# Fitting a minibinder to a BadM/Rrf2 family regulator

The surface this binder covers is part helix and part loop, with greasy side chains set among polar and charged ones. It belongs to a BadM/Rrf2 family transcriptional regulator from Bacillales, and our 77-residue minibinder lays two helices across it.

Target sequence: MKVSSKGEYALRALLVLGENHGKVISIQEISERTLVTVNYLEQILLKLKKLGYLESKRGTNGGYILKRNTSEINIGEVIRVLEGPLSPMGCASITKYKACQLEPTCQLKPLWSLVRDTIAYVLDQTTLEDLLENRLTFIKGDDLLGFKRTN

Starting binder: NIERLERRLAALRRRKRKLLKIMFRLFLLGYRLVFQGASDEAIEAVDEEHAAYNREKMIVNRNMGIVQRELRELRNQ

Predicted structure:
């Protein structure tokens, strides 16, 4: 899986809007905070608006405002709608491998499938609110892996 | 008031963290069971337990959104 510049810039824009949820933020301010050009942001923000993540407001104090609650914006969903399907991720359930893709003679295929499925799982369980609060539970590690922090 | 809502939000965030920890352990257990060739019944039991926690997590996420909206409204008065 690869996140393009479009995916990263969209997440930066969503973070700015989420940090200011409830407020209309101009494209100029988003551009300054994300370090993404206004022209490129226009394309990204239009797509995010069409996908239902944000609204635009017209007028002299116009801009963009987040439409959905930050705790309900799923990062894996955002990446998929911007980058297209994560290939080939559609078969990765806990109970069901695609048996035809996991052959006994291919020792590397199970490894790459696990890596892809774990990445997808983490992204699918991460919300915009988790990023805004620095709550990447999977990364802090000691509660999930049994290690104590050494601080 | 604002303080009560902030405490509720913190409690919801703590519950979400616990749910995510349990769910990730179940995700890994499920994957391990499939790789080891465990019975379909054992694998389905893990999937069902993960799904039950996921439903609670989705409710927690929704409730966090409600509290955050209420906080925004009070802070804008």
């Amino acid at each position: 899986m690869k996140v393009s510049s479009k995916g990263e810039y969209a997440l930066r824009a969503l973070l700015v809007l989420g940090e200011n949820h409830g407020k209309v933020i101009s494209i100029q301010e988003i551009s300054e905070r994300t370090l993404v050009t206004v022209n490129y942001l226009e394309q990204i923000l239009l797509k995010l608006k069409k996908l239902g993540y944000l609204e635009s407001k017209r007028g002299t104090n116009g801009g963009y405002i987040l439409k959905r609650n930050t705790s309900e914006i799923n990062i894996g969903e955002v990446i998929r709608v911007l980058e297209g399907p994560l290939s080939p991720m559609g078969c990765a359930s806990i109970t069901k491998y695609k048996a035809c893709q996991l052959e006994p003679t291919c020792q590397l295929k199970p490894l790459w499938s696990l890596v892809r499925d774990t990445i997808a799982y983490v992204l699918d369980q991460t919300t915009l609110e988790d990023l805004l609060e620095n709550r990447l539970t999977f990364i802090k590690g000691d509660d999930l892996l049994g290690f104590k922090r050494t601080n | 008031n604002i303080e009560r809502l902030e405490r509720r939000l913190a409690a919801l965030r703590r519950r979400k963290r616990k749910l995510l920890k349990i769910m990730f352990r179940l995700f890994l257990l499920g994957y391990r069971l499939v790789f080891q060739g465990a019975s379909d019944e054992a694998i389905e039991a893990v999937d069902e337990e993960h799904a039950a926690y996921n439903r609670e997590k989705m409710i927690v996420n929704r409730n966090m959104g409600i509290v955050q909206r209420e906080l925004r409204e009070l802070r804008n008065q």

Nothing here is measured: the structures are predicted, and every effect on binding reflects how a model rates the interface. Each mutant makes one swap in the incumbent, the best binder so far, and is compared with it. Residues belong to the binder unless marked as the target's.

## 1. What does Met64→Arg do?

Met64, on the second helix, rests against target Ser71.

Result: A predicted loss, so the starting design stays. The model cannot place this mutant with confidence; a long, charged side chain may fit poorly here.

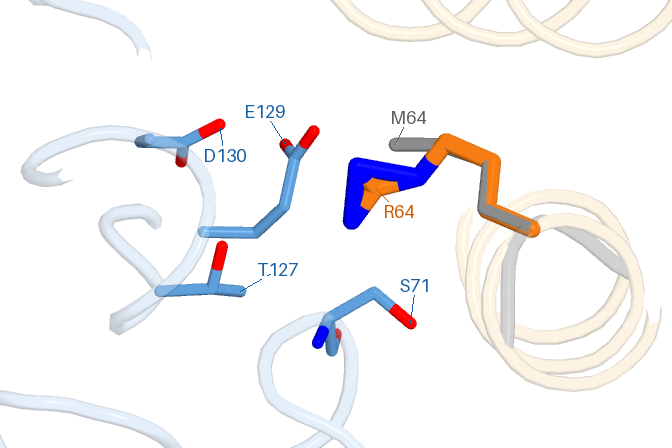
Met64→Arg, overlaid on the earlier pose, with the old side chain gray, the new one orange, and target Ser71, Thr127, Glu129 and Asp130 blue. Here and below, any dashes link polar atoms that lie close in one sampled model; the description keeps to bonds found in a majority of the models.

## 2. How does Asp47→Ser fare?

Asp47, also on the second helix, has no consistent contact with the target.

Result: The mutant scores below the incumbent and is dropped. Its placement is uncertain, and the contacts do not explain the loss.

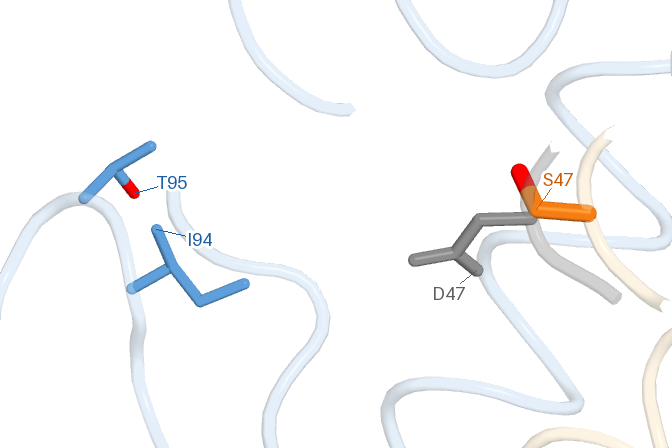
Asp47→Ser, shown with target Ile94 and Thr95.

## 3. What happens with Gly65→Ser?

Gly65, on the second helix, makes a backbone hydrogen bond with target Ser71.

Result: This is a predicted loss, and glycine stays. No reliable pose emerges, perhaps because such a close approach leaves little room for a side chain.

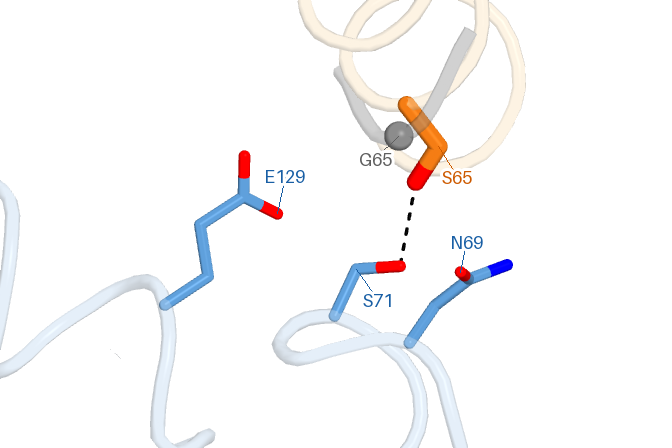
Gly65→Ser, with target Asn69, Ser71 and Glu129.

## 4. What comes of Tyr31→Lys?

Tyr31, on the first helix, leans on target Leu114 and hydrogen-bonds to its backbone.

Result: A predicted gain makes this the new incumbent. Lys31 touches target Leu114 and Asp117 and forms a salt bridge with the latter. That charge pairing probably outweighs losing both the hydrogen bond and Phe24's contact with target Thr118.

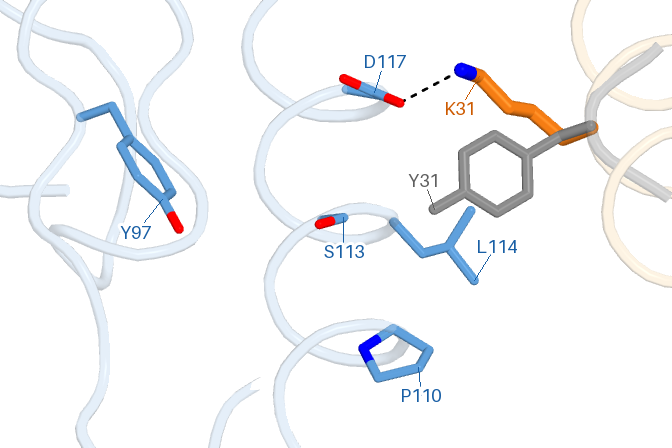
Tyr31→Lys, with target Pro110, Leu114 and Asp117 among the residues drawn.

## 5. How does Arg17→Asp compare?

Arg17, on the first helix, touches target Thr137 and sits near another positive charge, target Arg135.

Result: The mutant scores about level with the incumbent, which stays. Asp17 forms a salt bridge with target Arg135 and a hydrogen bond with target Thr137. Elsewhere, Phe35 meets target Pro110 and Arg69 bonds to target Asn69, while Met64 loses touch with target Glu129. These attractive-looking contacts do not explain the tie.

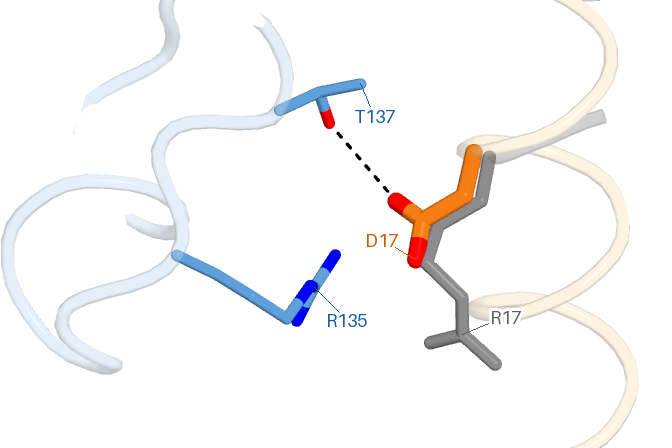
Arg17→Asp, with target Arg135 and Thr137.

## 6. What does Lys21→Pro do?

Lys21, within the first helix, lies against target Asp143 in a salt bridge.

Result: Proline scores above the incumbent and is carried forward. It gives up the bridge and contacts target Lys140. Proline usually strains a helix, but removing a positive charge near that target lysine may help, as might a local bend.

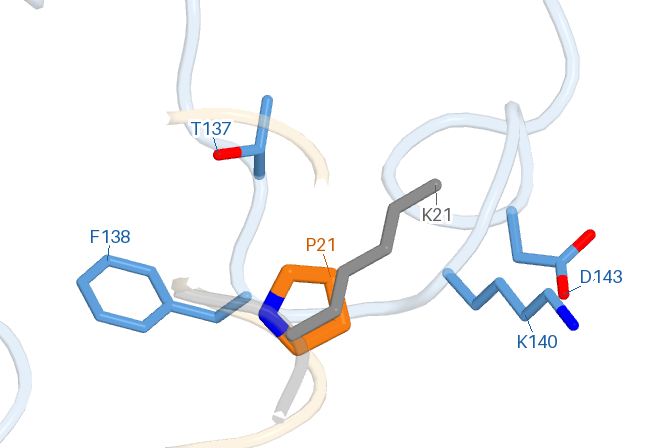
Lys21→Pro, with target Thr137, Phe138, Lys140 and Asp143.

## 7. How does Phe27→Trp fare?

Phe27, on the first helix, nestles against target Asp117, Thr118 and Tyr121.

Result: The swap brings a predicted loss and is discarded. Trp27 touches the same residues, so the contacts alone give no reason; the larger ring may sit less comfortably.

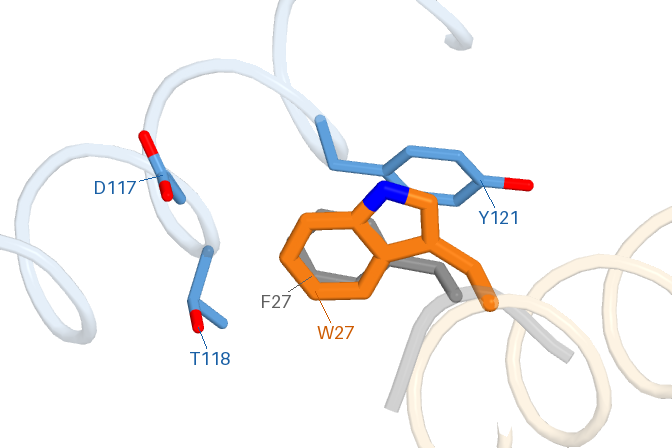
Phe27→Trp, with target Asp117, Thr118 and Tyr121.

## 8. What happens with Met64→Ile?

In the incumbent, Met64 still rests on target Ser71.

Result: A predicted gain, and Ile64 is kept. It contacts target Ser71 and Glu129, while Lys16 gains a salt bridge to that glutamate. A compact, branched side chain may seat the helix better than long, flexible methionine or arginine.

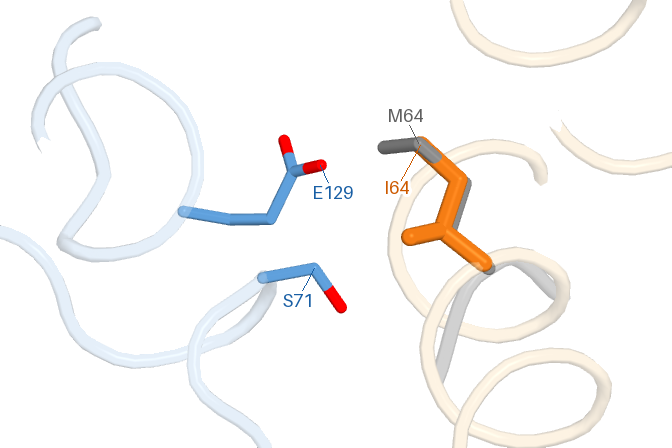
Met64→Ile, with target Ser71 and Glu129.

## 9. What comes of Phe27→His?

The ring of Phe27 spans target Asp117, Thr118 and Tyr121.

Result: The mutant scores far below the incumbent, so phenylalanine remains. His27 reaches only target Tyr121, suggesting that a smaller, more polar ring cannot cover this patch.

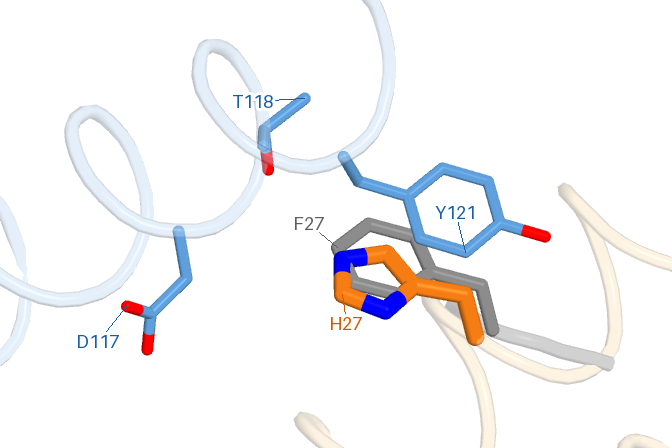
Phe27→His, with target Asp117, Thr118 and Tyr121.

## 10. How does Lys31→Leu compare?

Lys31 lies along target Leu114 and pairs its charge with target Asp117.

Result: A large predicted loss leaves lysine in place. Leu31 only grazes target Leu114, Asp117 and Thr118, and Phe24's contact with that threonine, present again in the incumbent, disappears. Leucine probably lacks the reach and polar tip that both lysine and tyrosine offer.

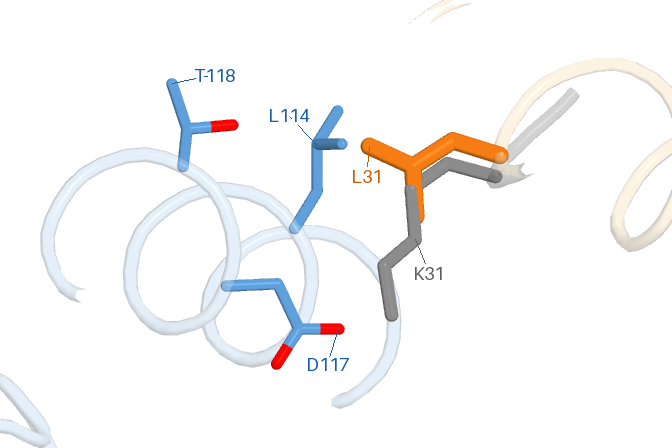
Lys31→Leu, with target Leu114, Asp117 and Thr118.

## 11. What does Met23→Arg do?

Met23, on the first helix, makes a backbone hydrogen bond with target Tyr121.

Result: Arginine scores far below the incumbent and is rejected. With no dependable pose, the reason is a guess: a bulky charged group may be costly beside the target's aromatic residues.

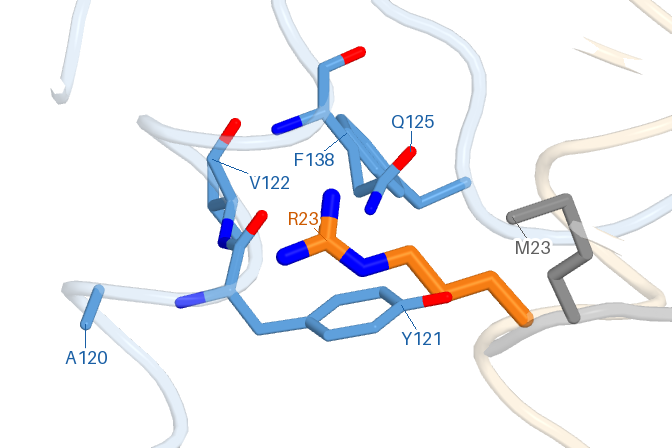
Met23→Arg, overlaid on the earlier pose, with target Ala120, Tyr121, Val122, Gln125 and Phe138.

## 12. How does Asn54→Gln fare?

Asn54, on the second helix, only brushes target Gln125.

Result: The mutant scores above the incumbent and replaces it. Gln54 hydrogen-bonds to target Gln125, probably because an extra methylene brings its amide within range. Leu20 also picks up target Thr137, and Gln68 bonds to target Thr70.

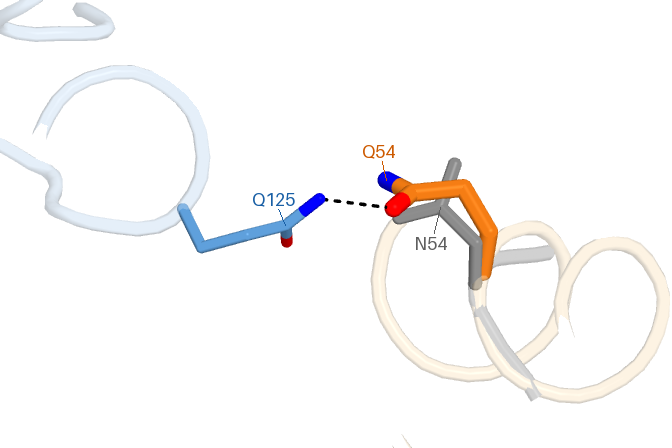
Asn54→Gln, with target Gln125.

## 13. What does Arg17→Asp do in this background?

The incumbent has acquired Pro21, Ile64 and Gln54 since mutant 5. Its Arg17 lies directly against the like-charged target Arg135.

Result: This time there is a predicted gain, and Asp17 is adopted. It forms a salt bridge with target Arg135 and touches target Thr137. Turning repulsion into attraction may matter more now that the arginines are in contact, though the earlier tie cautions that any benefit depends on context.

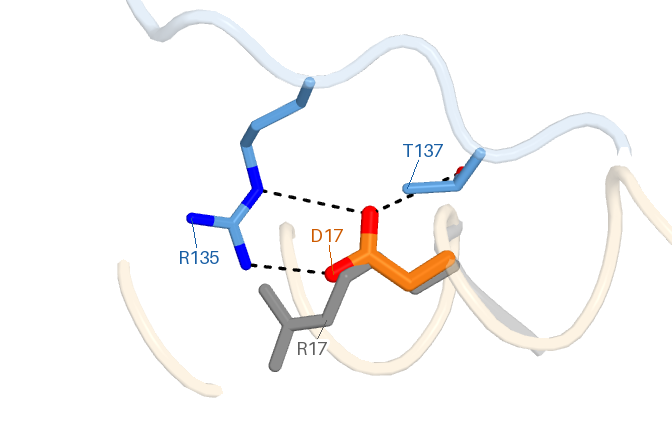
Arg17→Asp, shown with target Arg135 and Thr137.

## 14. What happens with Phe27→Ile?

Phe27 continues to cover target Asp117, Thr118 and Tyr121.

Result: The predicted loss is large, and the incumbent stands. Ile27 retains only target Tyr121, Met23 loses its bond to that tyrosine, and Leu20 leaves target Thr137. A new salt bridge from Arg62 to target Glu72 does not compensate. Alongside tryptophan and histidine, this suggests a site suited to a flat, nonpolar ring of phenylalanine's size.

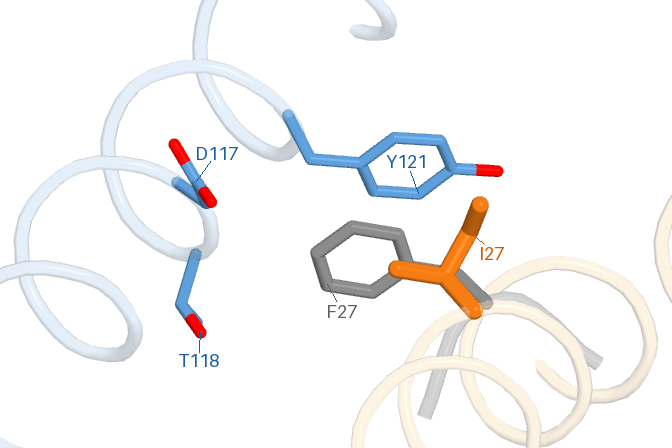
Phe27→Ile, with target Asp117, Thr118 and Tyr121.

## 15. What comes of Leu20→Met?

Leu20, on the first helix, sits against target loop residues Thr137 and Phe138.

Result: Essentially no predicted change, so leucine stays. Met20 touches only target Phe138, which may be enough here.

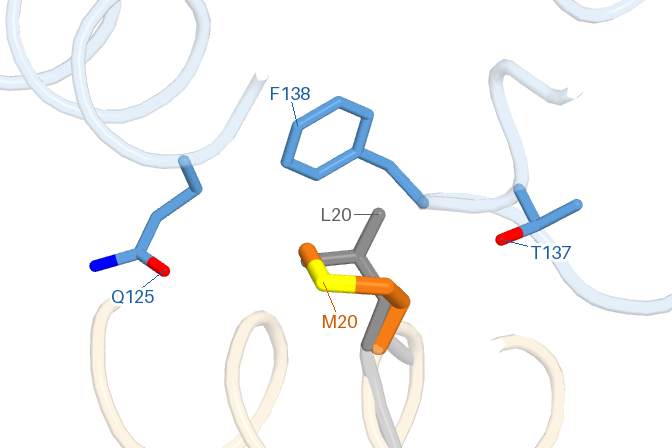
Leu20→Met, with target Gln125, Thr137 and Phe138.

## 16. How does Leu20→Gln compare?

Leu20 presents a purely nonpolar side chain to target Thr137 and Phe138.

Result: The mutant roughly ties with the incumbent and is not adopted. Gln20 keeps both contacts and hydrogen-bonds to the backbone of target Gln125, while Phe24 loses target Thr118. These changes may cancel out.

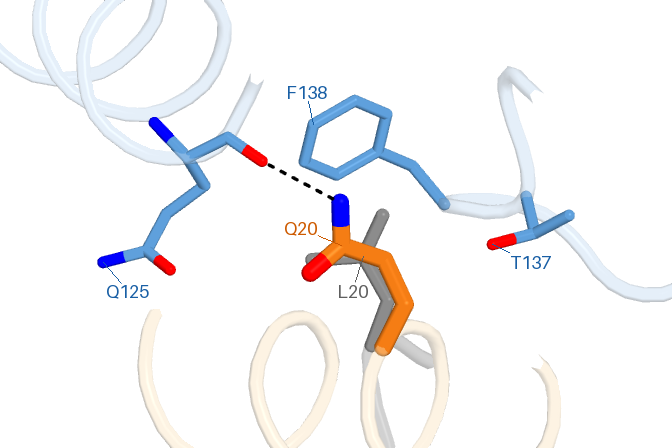
Leu20→Gln, with target Gln125, Thr137 and Phe138.

## What this target wants from a binder

The best design is mutant 13, carrying Arg17→Asp + Lys21→Pro + Tyr31→Lys + Asn54→Gln + Met64→Ile. It scores far above the start, and its interface is predicted with confidence.

Final binder: NIERLERRLAALRRRKDKLLPIMFRLFLLGKRLVFQGASDEAIEAVDEEHAAYQREKMIVNRNIGIVQRELRELRNQ

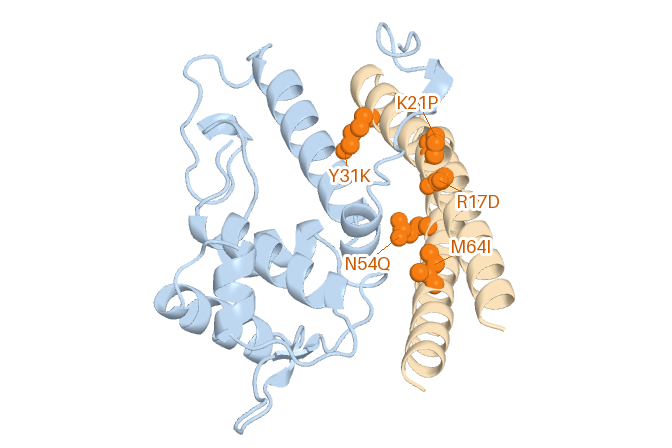
The whole final complex, with the target pale blue, the binder pale orange, and side chains that differ from the start as orange spheres.

The predictions favor a nonpolar center on the first helix, where Phe24 and Phe27 together cover target Thr118, Tyr121 and Phe138. Position 27 prefers phenylalanine to every alternative tried, and position 23 prefers methionine to arginine. Position 20 is more forgiving, accepting leucine, methionine or glutamine, while proline outscores lysine at 21, beside target Lys140.

Around that center, the model favors complementary charges: lysine at 31 for target Asp117 and, in the later background, aspartate at 17 for target Arg135. Arg13 and Lys16, never swapped, meet the target's acidic Glu129, Asp130 and Glu133.

On the second helix, the predictions favor glutamine at 54 to reach target Gln125, with isoleucine at 64 and glycine at 65 against target Ser71. The choices to avoid, by the same predictions, are arginine at 23 or 64, serine at 47 or 65, leucine at 31, and tryptophan, histidine or isoleucine at 27.